Interviewer: This site on an ImmA/IrrE family metallo-endopeptidase from Microbacteriaceae mixes charged side chains, histidines and greasy ones. How can a nanobody cover it without stranding polar groups?

The target: MSIHGSRLDDDLLGMFSPTESRIYFDLRLTPIERRSVIAHELGHAYYGHECDNRANERQANIYAARLLIEPEAYARAEVLSSNAHDIADELGVLEILVSTYREHCLHRVGDTTYTDSRMGAGQWLHRFETAPAHA

The starting nanobody: QVQLVESGGGLVQPRGSLRLSCAASGFILNIMYMSWYRQAPGKEREMVSTIYYSGSSTNYSDSVKGRFTISRDNAKNTVYLHMNSLKPEDTAVYYCNADTFRTRPWGQGTQVTVSS

Predicted structure:
């Protein structure tokens, strides 16, 4: 797998080429945007995606969020603030990845309930679940 | 994969106000930020304003600072451009644009005409 920077077409910011085993990213991206684009394309490579559809894009986004957001770092950042912007600043990632992480990478276990005593959020229960347990 | 639909354009008098809307649908989980551009006849398309996903980071071209405000409603996946103190030179087709993880889709545009 190789990663290659190039000036892509005006409407293309990143792509995965399965035949070349290569990820392309657009040189106009900022460093944080570049990380996000590369992580998304790594998701396509990891799952062996060959076409664009909603399910494949969702898998690639979830992969990127899991790759770039460490669960313990997320938990520590959320103790400081439940605001997604503040968490994103603390973690050095795009806010959309924090939102993706919250929606798709956190899971309830059993009958665990929301509390405010541990995480400061009150209405959110944050559970740590490592990869391959994600279904 | 992301579809953008602009609305709210029209004819307005100088010093008037107008609000443009851009509704996003499709793979909206891929959107990193959204922007407004405009293109007057015979001119190149120019950036007007940009808003990041959170809404807390915005950018404006010098020609619209202090007059235009970009905002978003995350519940509706819609970005707004509030245009005040409009001038004849603001006459253009206004386009909504999104930068996603993979592509930079555009809307079809909405005409704003400031009569003199």
């Amino acid at each position: 797998m190789s990663i290659h920077g190039s000036r892509l077409d005006d409407d293309l910011l990143g792509m995965f080429s399965p035949t070349e085993s290569r990820i392309y990213f657009d040189l106009r991206l900022t460093p944080i945007e570049r990380r996000s684009v590369i992580a998304h394309e790594l998701g396509h490579a990891y799952y062996g995606h060959e076409c664009d559809n909603r399910a494949n894009e969702r898998q690639a986004n979830i992969y990127a969020a899991r790759l770039l957001i460490e669960p313990e770092a997320y938990a520590r950042a959320e103790v400081l603030s439940s605001n997604a912007h503040d968490i994103a600043d603390e973690l050095g990632v795009l806010e959309i990845l924090v939102s993706t992480y919250r929606e798709h990478c956190l899971h309830r276990v059993g009958d665990t309930t929301y509390t405010d005593s541990r995480m400061g959020a009150g209405q959110w229960l944050h559970r740590f679940e490592t990869a391959p347990a994600h279904a | 994969q992301v579809q953008l639909v602009e609305s709210g354009g029209g004819l307005v008098q100088p010093r008037g106000s107008l609000r443009l809307s851009c509704a996003a649908s499709g793979f909206i989980l891929n959107i990193m930020y959204m922007s407004w551009y405009r293109q007057a006849p015979g001119k190149e398309r120019e950036m007007v304003s940009t808003i990041y996903y959170s809404g807390s980071s915005t950018n404006y071209s010098d020609s619209v600072k202090g007059r235009f405000t970009i905002s978003r409603d995350n519940a509706k996946n819609t970005v707004y451009l509030h245009m005040n103190s409009l001038k004849p030179e603001d006459t253009a087709v206004y386009y909504c644009n999104a930068d996603t993880f993979r592509t930079r889709p555009w809307g079809q545009g909405t005409q704003v005409t400031v009569s003199s």

Designer: It must offer partners to replace the water it displaces. All structures and binding outcomes here are computed, and none has been measured. Numbering is sequential along each chain, not an antibody scheme.

Interviewer: What do the mutations R102L and T103P do in the nanobody's CDR3?

Designer: The starting design has no reliable pose, so neither old residue has known contacts. The pair comes out behind in the prediction. The pose stays uncertain, leaving no structural explanation.

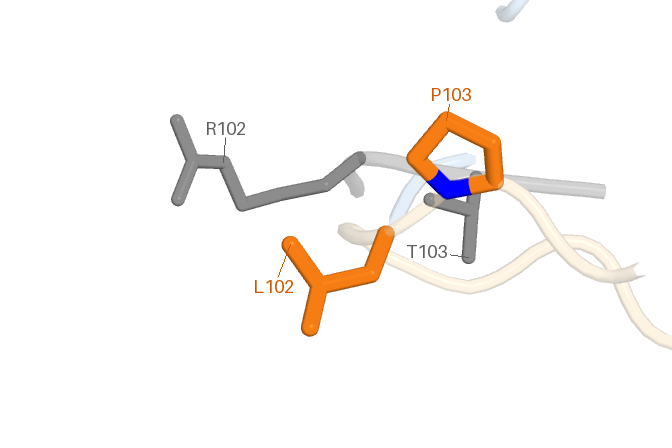
R102L and T103P, with no target residue near enough to draw; close-ups show old side chains gray, new ones orange and target residues blue. Only one of the repeated predictions is pictured each time, with dashes for its possible hydrogen bonds; a bond that most other predictions lack is treated as absent in the text.

Interviewer: And L29Y with M32N, in CDR1?

Designer: Neither Leu29 nor Met32 has a dependable placement. This pair is predicted to bind better and becomes the running best. A pose emerges, with Tyr29 against target Arg54 and Asn32 against target Leu94 and Ile96. Either or both may help anchor the loop.

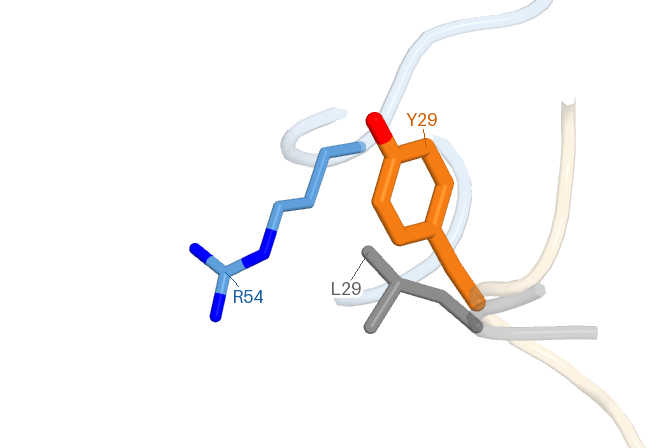
L29Y beside target Arg54.

Interviewer: What about Y52N and Y53H in CDR2?

Designer: Tyr52 rests on target His85, and Tyr53 on target Ser99. Replacing them is computed to be unfavorable. The pose becomes uncertain, perhaps because the smaller side chains offer less packing surface.

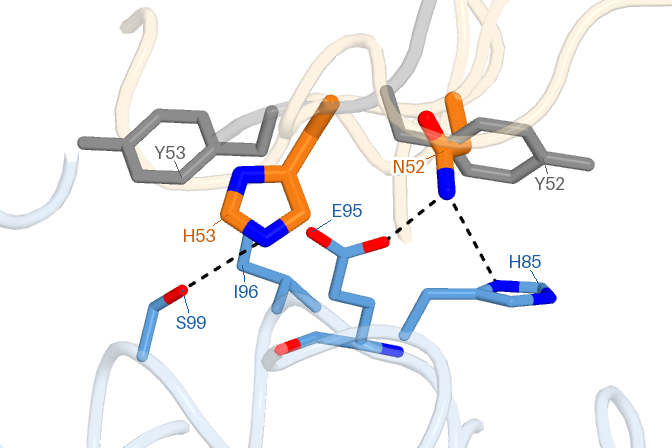
Y52N and Y53H with target His85, Glu95, Ile96 and Ser99.

Interviewer: How does F101L fare in CDR3?

Designer: Phe101 touches target Ser36, Val37, His40, Asn61, Leu94, Ile96 and Leu97. Leucine comes out far ahead in the prediction and is carried forward. It keeps only Ser36, His40 and Ile96, while the binder's Tyr52 gains packing on target Glu95. The ring may have been too bulky for the surrounding loops to settle.

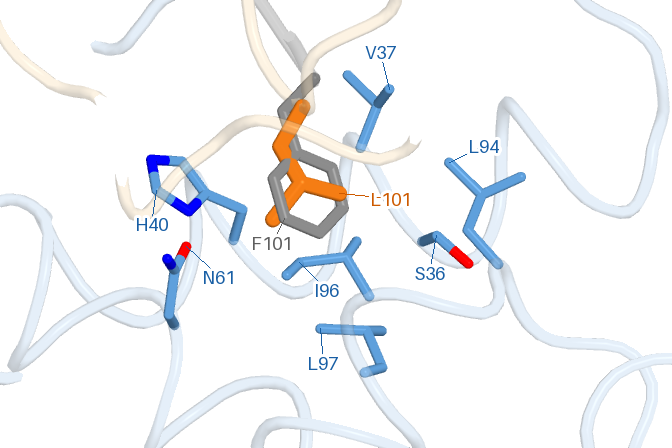
F101L among target residues including Ser36, His40 and Ile96.

Interviewer: Suppose a round combines N32I and R102K.

Designer: Asn32 packs on target Ile96 and hydrogen-bonds to the target backbone at Glu95 and Ile96. Arg102 forms salt bridges with target Glu41, Asp52 and Glu57, lies against His40, and hydrogen-bonds to His44 and the Leu13 backbone. The variant is predicted to bind far more weakly, with no trustworthy pose. Isoleucine lacks the amide and lysine lacks arginine's broad bonding head, so either could be responsible.

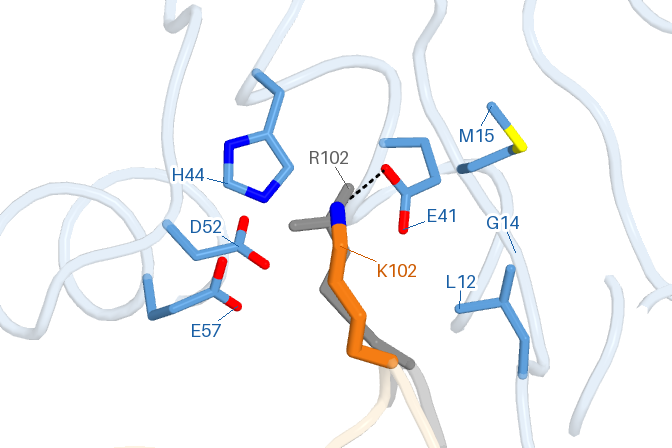
R102K near target Glu41, His44, Asp52 and Glu57.

Interviewer: What happens with S56G in CDR2?

Designer: Ser56 hydrogen-bonds to target Glu95 and, through its backbone, to target Asn83. Glycine is computed to be strongly unfavorable. It only grazes Glu95, and a new backbone bond from the binder's Gly55 to that glutamate apparently cannot make up for the lost bonds.

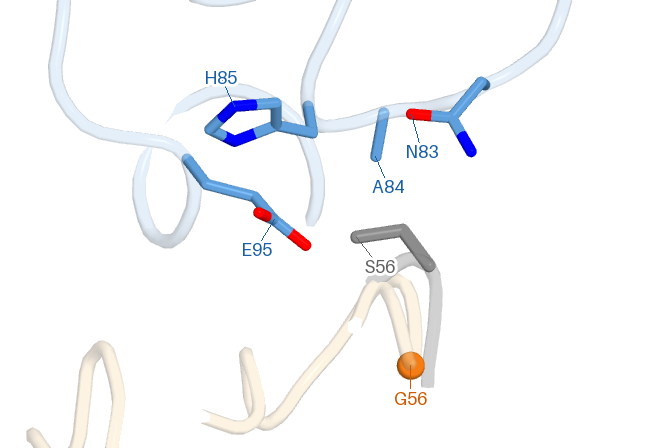
S56G with target Asn83, Ala84, His85 and Glu95.

Interviewer: And N32P by itself?

Designer: Asn32 is the CDR1 residue bonding to the target backbone at Glu95 and Ile96. Proline falls far behind in the prediction. It still packs on Ile96, but the bonds vanish, the pose shifts, and the binder's Phe27 leaves target Asp52, Asn53 and Glu57. The amide probably holds the loop in register, though proline's rigidity may also matter.

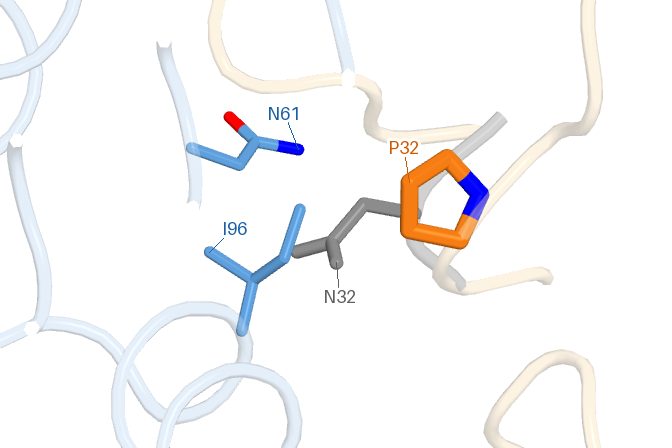
N32P beside target Asn61 and Ile96.

Interviewer: How about D99M with L101F in CDR3?

Designer: Asp99 sits near the like-charged target Glu33, while Leu101 contacts target Ser36, His40 and Ile96. Together the mutations are predicted to bind worse. Met99 packs on target Leu13, Glu33 and Leu94, and Phe101 spreads further than leucine, but the binder's Asn32 loses its bonds to the target backbone. Given the earlier result at 101, I suspect the ring.

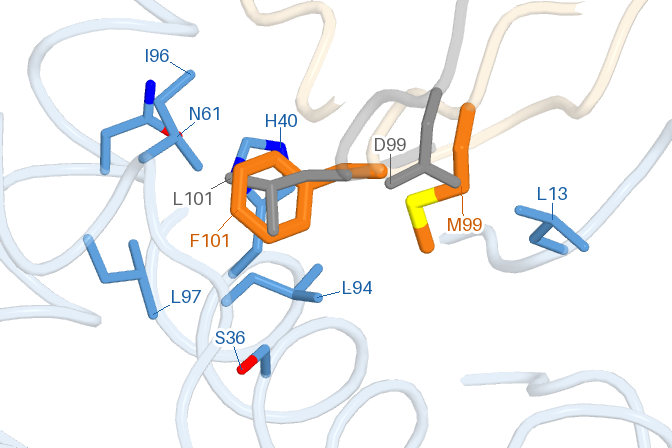
D99M and L101F with target residues including Leu13, His40, Leu94 and Ile96.

Interviewer: What does G26S do in CDR1?

Designer: The backbone of Gly26 hydrogen-bonds to target Arg54. With serine, the design is predicted to bind much worse. The position loses steady contact with the target, perhaps because that bond needs a backbone shape that glycine adopts most easily.

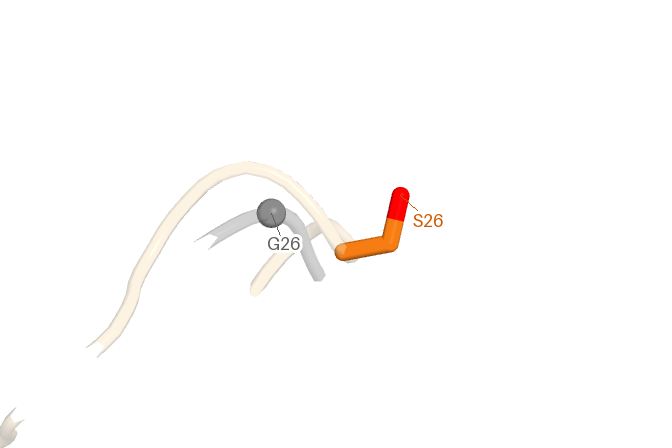
G26S, with no target residue near enough to draw.

Interviewer: And G26V?

Designer: It replaces the same glycine bonded to target Arg54, and is computed to be highly unfavorable. Valine makes no lasting contact, and neighboring Phe27 comes away from target Asp52, Asn53 and Glu57. Polar or greasy, a side chain here seems to disturb the loop.

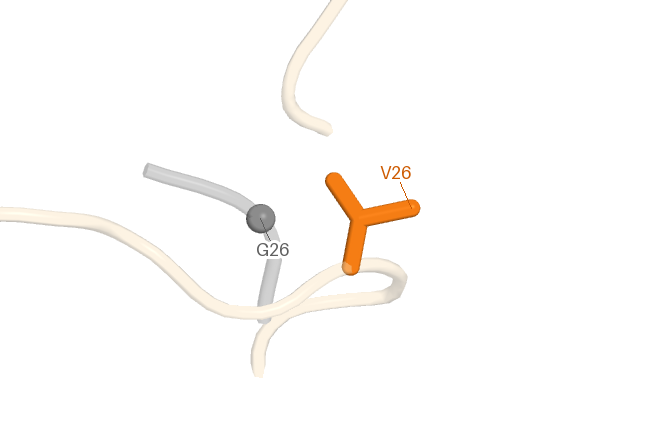
G26V, with no target residue close enough to show.

Interviewer: What of R102Y alone?

Designer: Arg102 reaches from CDR3 to target Glu41, Asp52 and Glu57. Tyrosine comes out far behind in the prediction, and no reliable pose remains. A neutral ring presumably cannot satisfy that acidic cluster.

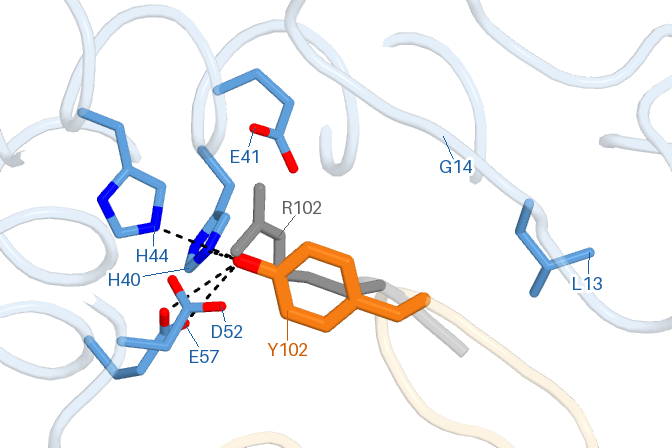
R102Y near target His40, Glu41, Asp52 and Glu57.

Interviewer: And R102Y together with L101G?

Designer: Besides the arginine's salt bridges, this alters the leucine lying on target Ser36, His40 and Ile96. Predicted binding is far weaker, again without a settled pose. Tyrosine alone already does that, so glycine's own effect is unclear.

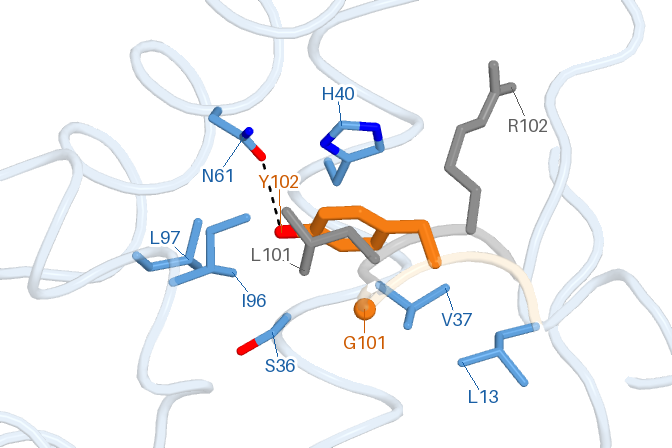
L101G and R102Y with target residues including Ser36, His40 and Ile96.

Interviewer: Where does Y29F with D99L land?

Designer: In CDR1, Tyr29 packs on target Arg58 and makes a backbone hydrogen bond to target Asn61. In CDR3, Asp99 still faces target Glu33. The pair is predicted to bind more tightly and becomes the running best. Phe29 lies along target Arg54, Glu57 and Arg58, and Leu99 packs on target Glu33 and Leu94. Relieved repulsion and better ring packing are both plausible, and this round cannot separate them.

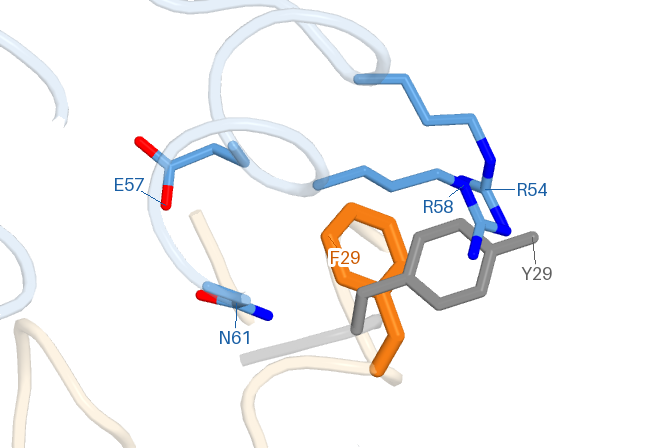
Y29F with target Arg54, Glu57, Arg58 and Asn61.

Interviewer: What about I31F in CDR1 with S54H in CDR2?

Designer: Ile31 just brushes target Ile96, and Ser54 hydrogen-bonds to target Glu95. The combination is computed to be very unfavorable. Phe31 adds no contact, while His54 packs on target Glu95, Ile96 and Ser99. However, the binder's Asn32 stops packing on Ile96, and its Ser56 loses the bond to target Asn83. The added bulk may displace these neighbors.

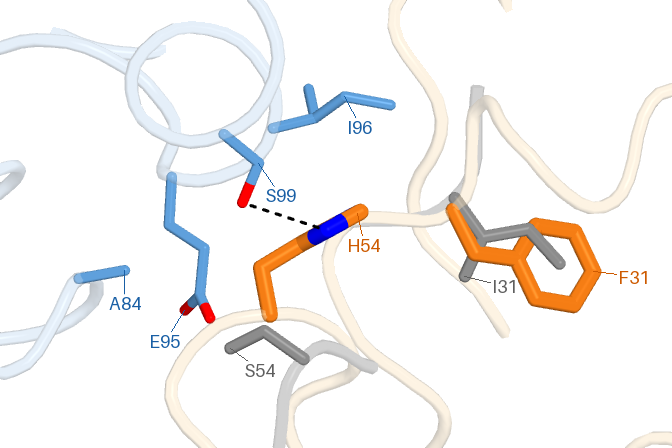
I31F and S54H with target Ala84, Glu95, Ile96 and Ser99.

Interviewer: How does P105N do in CDR3?

Designer: Pro105 makes only glancing contact with target Asp11. Asparagine lands far behind in the prediction. It hydrogen-bonds to Asp11, but the pose shifts and the binder's Phe27 loses target Asn53 and Arg54. Proline's value probably lies in shaping the loop.

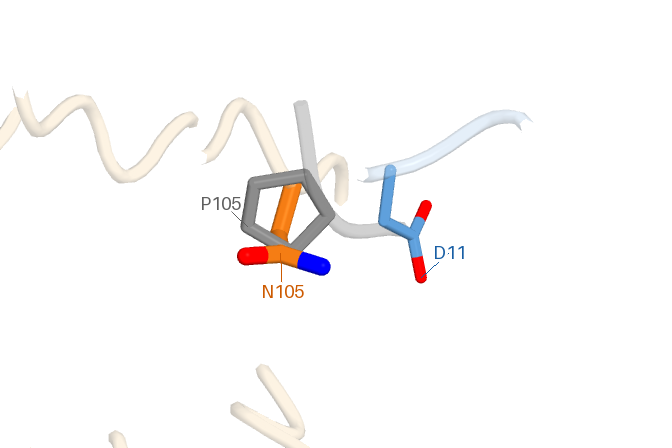
P105N beside target Asp11.

Interviewer: And F29L in CDR1 with S54Y in CDR2?

Designer: Phe29 covers target Arg54, Glu57 and Arg58, and Ser54 bonds to target Glu95. The prediction is about level, so the running best stays. Leu29 keeps the same partners. Tyr54 packs on target Glu95, Ile96 and Ser99, while the binder's Ser56 again loses its bond to target Asn83. Gains and losses may cancel, and bulk at 54 is evidently not always costly.

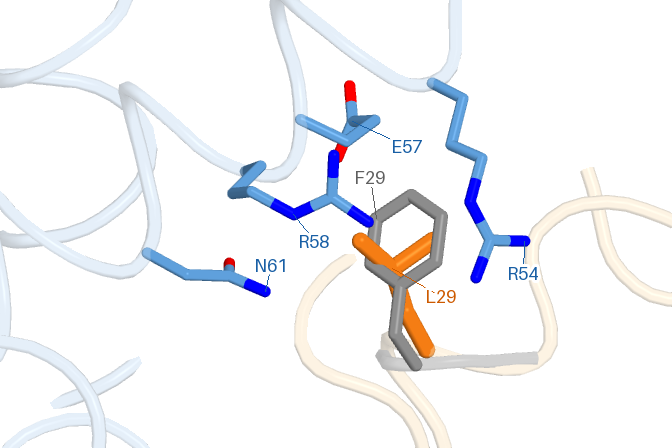
F29L with target Arg54, Glu57, Arg58 and Asn61.

Interviewer: Which design is best overall?

Designer: The one carrying L29F, M32N, D99L and F101L. It has a confidently modelled interface and is predicted to bind far better than the start.

Its sequence: QVQLVESGGGLVQPRGSLRLSCAASGFIFNINYMSWYRQAPGKEREMVSTIYYSGSSTNYSDSVKGRFTISRDNAKNTVYLHMNSLKPEDTAVYYCNALTLRTRPWGQGTQVTVSS

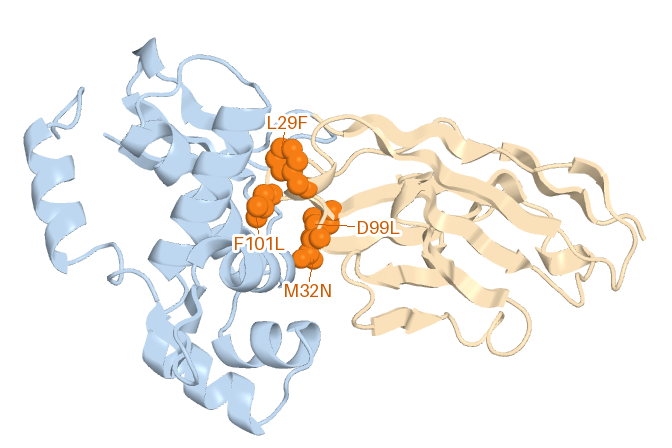
The final complex, target pale blue and binder pale orange, with side chains that differ from the start as orange spheres.

Interviewer: So what does this target want from a binder?

Designer: In CDR3, the predictions favor Arg102 for the target's Glu41, Asp52 and Glu57, and leucine over phenylalanine at 101, against target His40 and Ile96. Leucine also suits 99, near target Glu33, though it only appears alongside another mutation.

In CDR1, they favor Asn32 bonding to the target backbone, with Phe27 and a hydrophobic residue at 29 lying near target Arg54 and Glu57. In CDR2, they favor keeping the tyrosine pair at 52 and 53, and Ser56 for target Glu95 and Asn83.

They argue against replacing Gly26 or Pro105, which seem to shape the loops, against removing the charge at 102, and against adding contacts at the cost of existing hydrogen bonds.